# Reshaping a nanobody against ribosomal protein eL33

Our target is eL33, a protein of the large ribosomal subunit, from Ignisphaera. The site is a largely hydrophobic stretch of strands and neighbouring loops, bordered by charged residues.

Target sequence: MIMQSKSNIVIGRILGYKRGGGRQYNNKVLIKVFIDSKNIHKLIGSKVIAKDSKDNTYNGKIVKIHSTKNTVAIAHFKPNIPGQLIGSTVSIFLLK

Starting nanobody: DVQLVESGGGLVNPGGSLRLSCAASGRISSDSLMGWFRQAPGKEREFVVAIIGKFIFHDAVSLEGRFTISRDNAKNTVYLQINSLRPEDTAVYYCASSRTRGGIITLDDDSFDYWGQGTLVTVSS

In silico complex, binder last:
């Protein structure tokens, strides 16, 4: 099966790269997640897909919750997303 | 509020093809979930295929490659190309859309807020 035909999907938007200590961590991406805050912890471990305007696919994984109140998660992407994808929509595929 | 109007249905011979169109009006984001369902006589409405942004999701039957979804964001229109039509594809085809981005999307009737009135596809036997 090339496309996932039976998956629980959550939509998010790339906010930017994680920063700390005056540094930018290009492989750590902040994602605003459009889900009820009480459900955001279900996303940990979930696959994240981003696409650019040329249909190149960027694969990521939700690694932790940055803010439950603001529904922001941190994802690791490989390859790193380019800065032009900041503000773009992502699809998050719930495990299990 | 969103209005969806399907077109392109009709009577076709087995093995033929049809292209269905779904024109959307109102407030629809280019990243909104849009999809196609169908309902054969005496059966429940079933999911066929959906698109959200650049992501395409197929039901198992549509994954066989006979059903192709595409989207023209400039025209706010979604298309369904159906090839190699069979009598069992006879159904009313519905375009559907979701207004909200929030929540868990399951790709069934519960995930879609707006529905067109349908366009009939009849494949002669």
């Amino acid at each position: 099966m090339i496309m996932q035909s039976k998956s629980n999907i959550v939509i998010g938007r790339i906010l930017g790269y994680k920063r700390g200590g005056g540094r930018q961590y290009n492989n750590k991406v902040l994602i605003k997640v459009f889900i009820d805050s009480k459900n955001i912890h279900k996303l940990i471990g979930s696959k994240v897909i981003a696409k650019d305007s040329k249909d190149n696919t960027y694969n990521g994984k939700i690694v932790k919750i940055h803010s439950t109140k603001n529904t922001v998660a941190i994802a690791h992407f490989k390859p790193n997303i380019p800065g032009q994808l900041i503000g773009s929509t992502v699809s998050i595929f719930l495990l299990k | 509020d969103v209005q969806l109007v399907e077109s392109g249905g009709g009577l076709v011979n087995p093995g033929g093809s049809l292209r269905l169109s779904c024109a959307a009006s109102g407030r629809i984001s280019s990243d909104s979930l849009m999809g196609w369902f169908r309902q054969a006589p005496g059966k429940e409405r079933e999911f066929v295929v959906a698109i959200i942004g650049k992501f395409i999701f197929h039901d198992a039957v549509s994954l066989e490659g006979r059903f192709t979804i595409s989207r023209d964001n400039a025209k706010n229109t979604v298309y369904l190309q159906i090839n190699s039509l069979r009598p069992e594809d006879t159904a009313v085809y519905y375009c559907a859309s979701s207004r909200t981005r929030g929540g868990i999307i399951t790709l069934d009737d519960d995930s879609f807020d707006y529905w067109g009135q349908g366009t009939l596809v009849t494949v002669s036997s």

Numbering is sequential along each chain, not by an antibody scheme. Every structure and binding change here is computed rather than observed. We compare each mutant with the parent, the best design so far.

## Ile52Asp and Arg101Ser

Both original residues touch target Ile11: Ile52 from CDR2, and Arg101, which also meets target Phe34, from CDR3. The predicted loss is large, and no reliable pose emerges. Short polar side chains probably cover this greasy patch poorly.

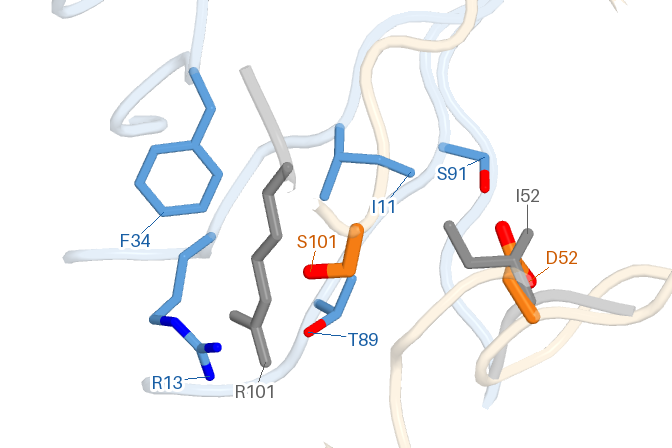
Ile52Asp and Arg101Ser overlaid on the parent's pose, with old side chains gray, new ones orange and target residues, including Ile11 and Phe34, blue. Dashes in these pictures mark polar contacts in a single prediction; a bond that most other predictions lack is treated as absent in the text.

## Phe55Leu and Ile105Thr

Phe55, in CDR2, lies against target Ile49, Ala50, Lys51 and Ser91. Ile105, in CDR3, packs against target Ile9 and hydrogen-bonds to it, backbone to backbone. The pair is predicted to be very harmful. With the pose uncertain, we cannot blame either substitution alone.

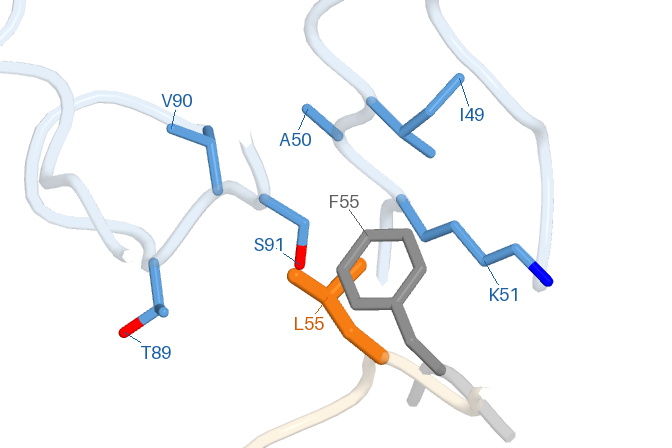
Phe55Leu beside target Ile49, Ala50, Lys51 and Ser91.

## Ile56Glu and Arg101Leu

Ile56, in CDR2, only grazes target Met3, while Arg101 covers target Ile11 and Phe34 near the like-charged Arg13. These substitutions are predicted to be harmless but no improvement, so the parent stays. Glu56 finds no lasting partner. Leu101 still meets Phe34, suggesting that the positive charge is dispensable.

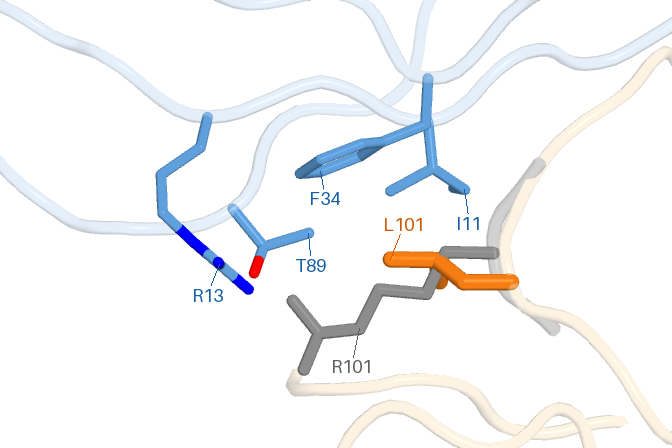
Arg101Leu near target Ile11, Arg13 and Phe34.

## Phe57Ile and Gly103Asn

Phe57, in CDR2, rests on target Ile9 and Phe93. Gly103, in CDR3, forms a backbone hydrogen bond with target Phe34. We get a large predicted loss and no trustworthy pose, with either substitution a possible cause.

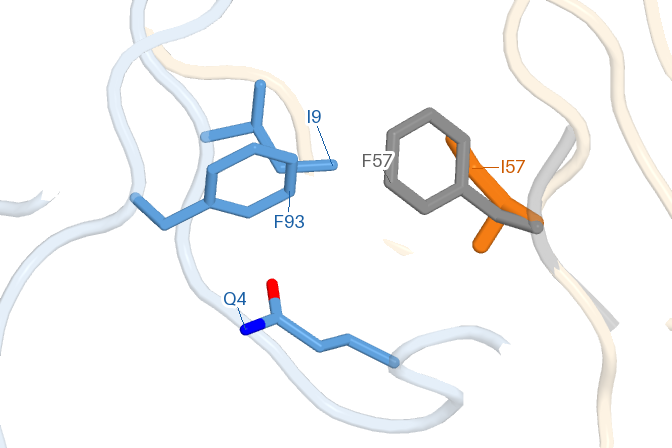
Phe57Ile overlaid on the parent's pose, near target Ile9 and Phe93.

## Gly103Asn

Now only the glycine bonded to target Phe34 changes. This is predicted to be harmful, and the pose is again uncertain. The loop may need glycine's small size or backbone freedom. The double mutant fares worse, implying that Phe57Ile adds its own cost.

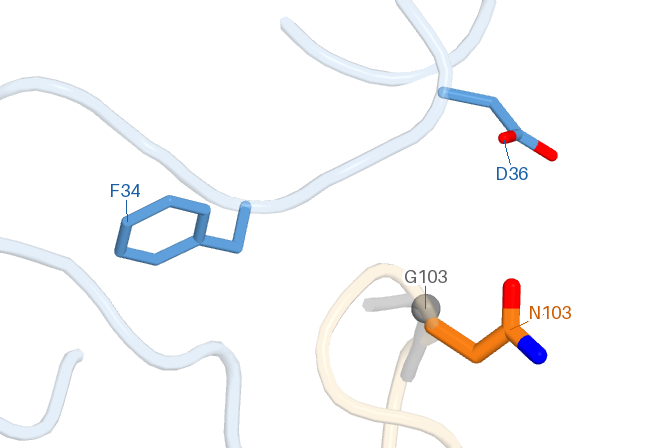
Gly103Asn beside target Phe34 and Asp36.

## Gly102Tyr and Ile105Phe

In CDR3, Gly102 just brushes target Phe34, and Ile105 holds target Ile9. The result is a large predicted gain, and this mutant becomes the parent. Tyr102 packs against target Phe34 and Ile35. Phe105 keeps the backbone bond to Ile9 and reaches target Ile11. Together, the rings probably bury more hydrophobic surface.

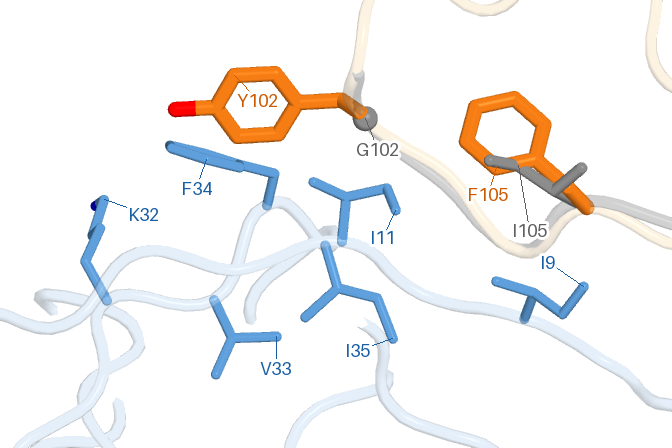
Gly102Tyr and Ile105Phe with target Ile9, Ile11, Phe34 and Ile35.

## His58Tyr

His58, in CDR2, touches target Ile2 and bonds to the backbone of target Met3. Predicted binding is essentially unchanged, and we keep the parent. Tyr58 makes no persistent contact, so this hold on the target's N-terminus seems to matter little.

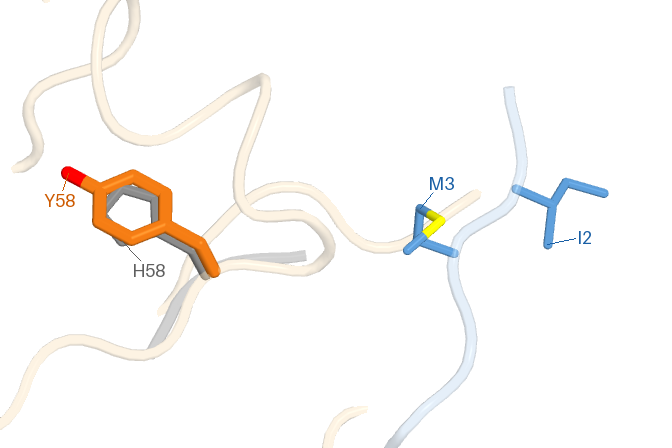
His58Tyr near target Ile2 and Met3.

## Arg101Thr

In this parent, Arg101 leans on target Phe34. Threonine brings a predicted loss. It scarcely reaches target Ile11 or Phe34. Since leucine was tolerated, reach probably matters more than charge.

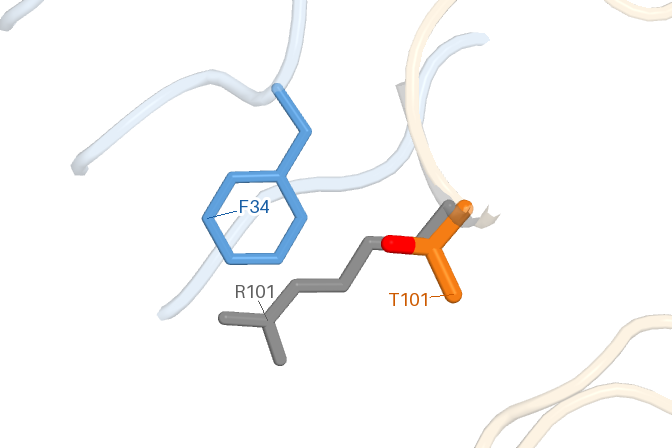
Arg101Thr beside target Phe34.

## Phe57Trp and Thr106Ser

Phe57 contacts target Met3, Ile9 and Phe93, whereas Thr106, in CDR3, skims target Ser5, Ser7 and Asn8. The combination is predicted to be harmful. Ser106 stays peripheral, and Trp57 retains only Ile9. The bigger ring may fit poorly, though it is not tested alone.

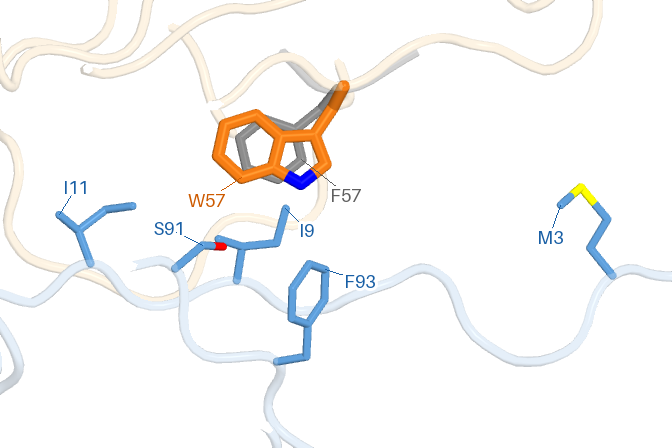
Phe57Trp near target Met3, Ile9 and Phe93.

## Ile52Phe, His58Tyr and Asp59Phe

In CDR2, Ile52 touches target Ile11, His58 meets target Ile2 and Met3, and Asp59 grazes target Ser5. Together these give a predicted gain, and all three carry forward. Phe52 spreads across target Ile9, Ile11, Thr89 and Ser91. Tyr58 keeps histidine's contacts, and Phe59 hardly engages. The wider coverage at 52 is a plausible explanation, but no mutant isolates it.

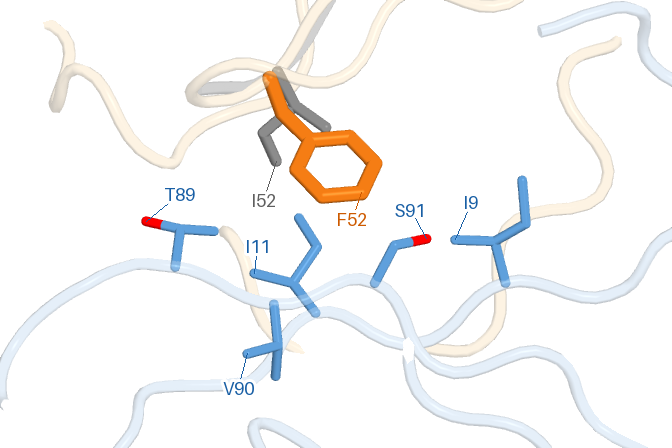
Ile52Phe with target Ile9, Ile11, Thr89 and Ser91.

## Phe55Asn

Phe55 now contacts target Met1, Ile49, Ala50, Lys51, Val90 and Ser91. Asparagine is predicted to be helpful, giving us a new parent. The pose shifts: Asn55 hydrogen-bonds to the backbone of target Lys51 and packs against that residue and target Asp52. Binder Ile56 gains target Lys51 and Val90, while binder Phe52 gives up target Thr89 and Ser91. The benefit may come from both the new bond and the reseating.

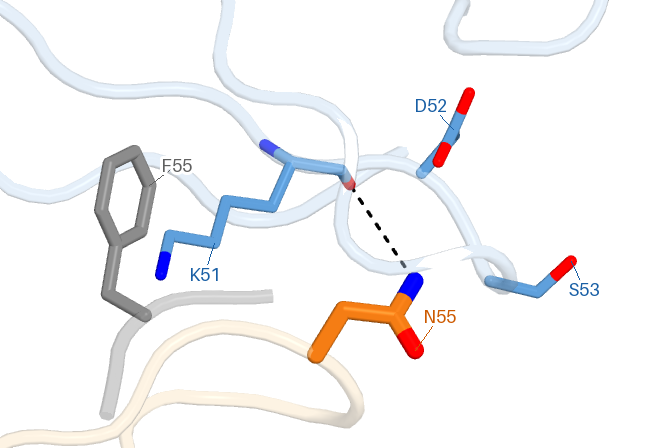
Phe55Asn by target Lys51, Asp52 and Ser53, with the earlier binder overlaid on the new pose.

## Asp31Trp and Phe52Val

Asp31, in CDR1, forms a salt bridge with target Arg13, hydrogen-bonds to target Thr89 and touches target Phe34. Phe52 covers target Ile9 and Ile11. Here we see a predicted loss. Trp31 packs against Arg13 and Thr89 without the polar bonds, and Val52 no longer reaches Ile9. Either could account for it.

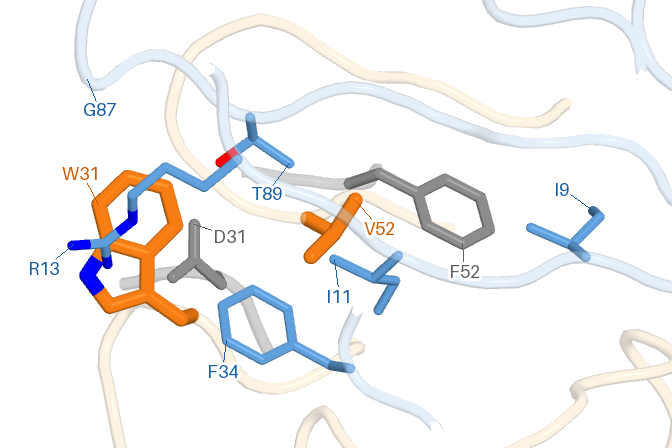
Asp31Trp and Phe52Val near target Ile9, Ile11, Arg13 and Thr89.

## Ser32Trp and Tyr102Gly

Ser32, in CDR1, has no regular partner, while Tyr102 sits on target Phe34 and Ile35. This mutant is predicted to be very harmful. Trp32 finds no partner either, Gly102 barely reaches the surface, and binder Asp31 loses its contacts. Removing the tyrosine is the likelier cause, consistent with the earlier predicted gain when it arrived.

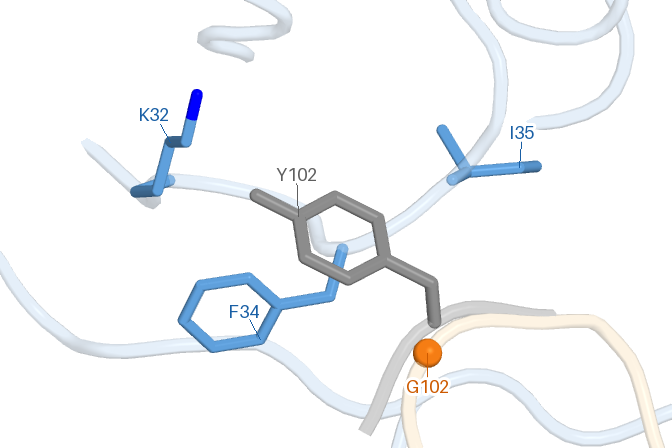
Tyr102Gly beside target Phe34 and Ile35.

## Ile104Trp

Ile104, in CDR3, nestles among target Asn8, Ile35 and Leu94. Tryptophan produces a large predicted loss. It keeps those neighbours and adds target Val10, Asn39 and Lys42, but binder Asp31 loses its bond to target Thr89, and binder Phe52 leaves target Ile9. The bulky ring probably disturbs the wider fit.

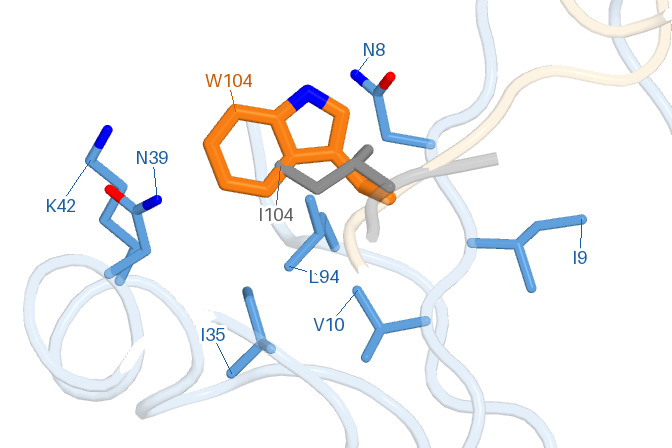
Ile104Trp among target Asn8, Val10, Ile35, Asn39, Lys42 and Leu94.

## Phe57Arg

In the shifted pose, Phe57 only brushes target Asp55. Arginine is predicted to be harmful. It forms no salt bridge with that aspartate, and binder Asn55 loses its bond to target Lys51. Direct contacts explain little here; phenylalanine may help shape CDR2.

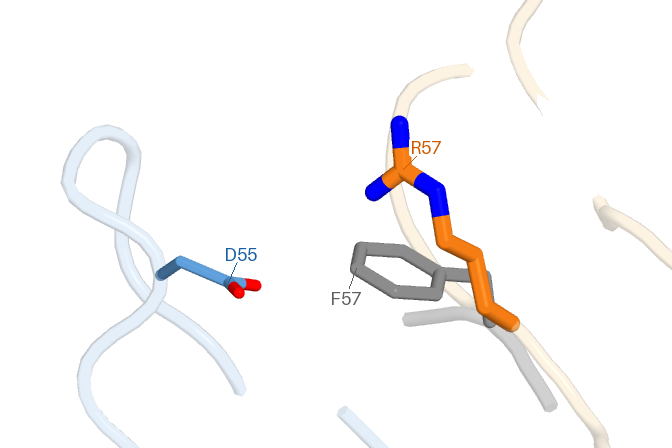
Phe57Arg near target Asp55.

## Gly103Phe

Gly103 still bonds to the backbone of target Phe34. With phenylalanine, the predicted loss is large. The pose moves, Phe103 bonds to the backbone of target Ile11 instead, and binder Asp31 loses its contacts. As with asparagine, a side chain here seems incompatible with the loop's seating.

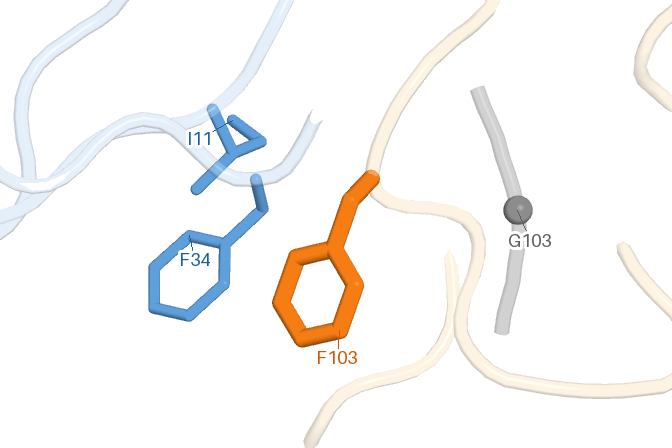
Gly103Phe with target Ile11 and Phe34, the parent overlaid on the mutant's pose.

## Asp31Thr, Tyr58Pro and Leu107Asn

Asp31 holds target Arg13, Phe34 and Thr89. Tyr58 now hydrogen-bonds to target Ser91 and packs against target Phe93, while Leu107, in CDR3, touches target Ile9. The trio is predicted to be very harmful. The pose shifts, and Thr31 and Pro58 both disengage. Asn107 bonds to the backbone of target Ser7, apparently too little to compensate.

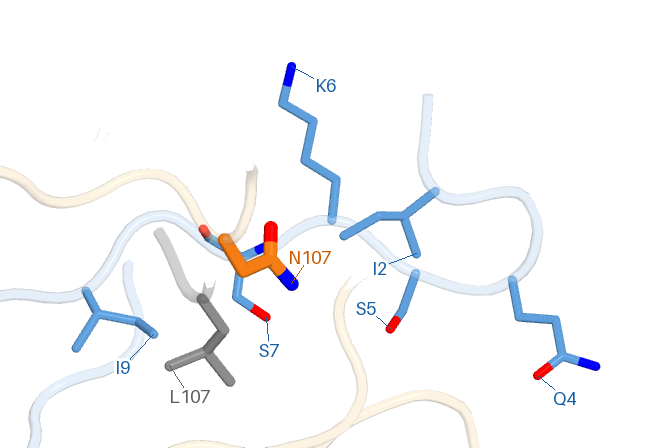
Leu107Asn near target Lys6, Ser7 and Ile9.

## What the target wants

The best design carries Ile52Phe, Phe55Asn, His58Tyr, Asp59Phe, Gly102Tyr and Ile105Phe. Its predicted gain over the start is large, and its interface is confidently modelled.

Final nanobody: DVQLVESGGGLVNPGGSLRLSCAASGRISSDSLMGWFRQAPGKEREFVVAIFGKNIFYFAVSLEGRFTISRDNAKNTVYLQINSLRPEDTAVYYCASSRTRYGIFTLDDDSFDYWGQGTLVTVSS

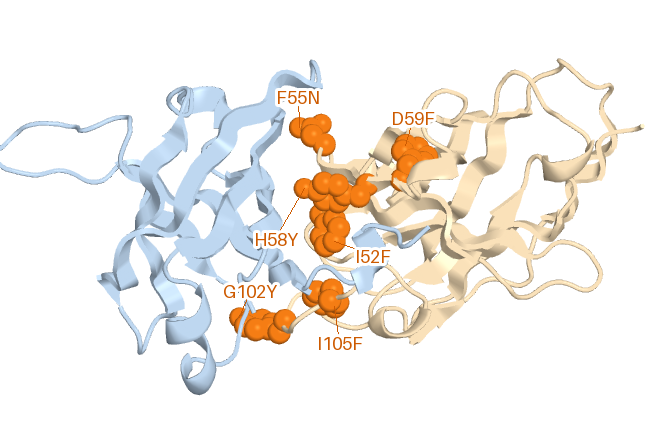
The final complex, with the target pale blue, the binder pale orange and substituted side chains as orange spheres.

The predictions favor aromatic side chains at binder positions 52, 102 and 105, covering target Ile9, Ile11, Phe34 and Ile35. Binder Gly103 and Phe105 anchor CDR3 through backbone bonds, with aliphatic Ile104 and Leu107 packing alongside. Position 101 appears to need enough reach to meet target Phe34.

Around that core, the models favor specific polar pairings: binder Asp31 with target Arg13 and Thr89, binder Asn55 with the backbone of target Lys51, and binder Tyr58 with target Ser91. They argue against adding a side chain at 103, putting tryptophan at 104, replacing Phe57 or shrinking the residues that cover the hydrophobic patch. Extra contacts appear useful only when the rest of the interface stays well seated.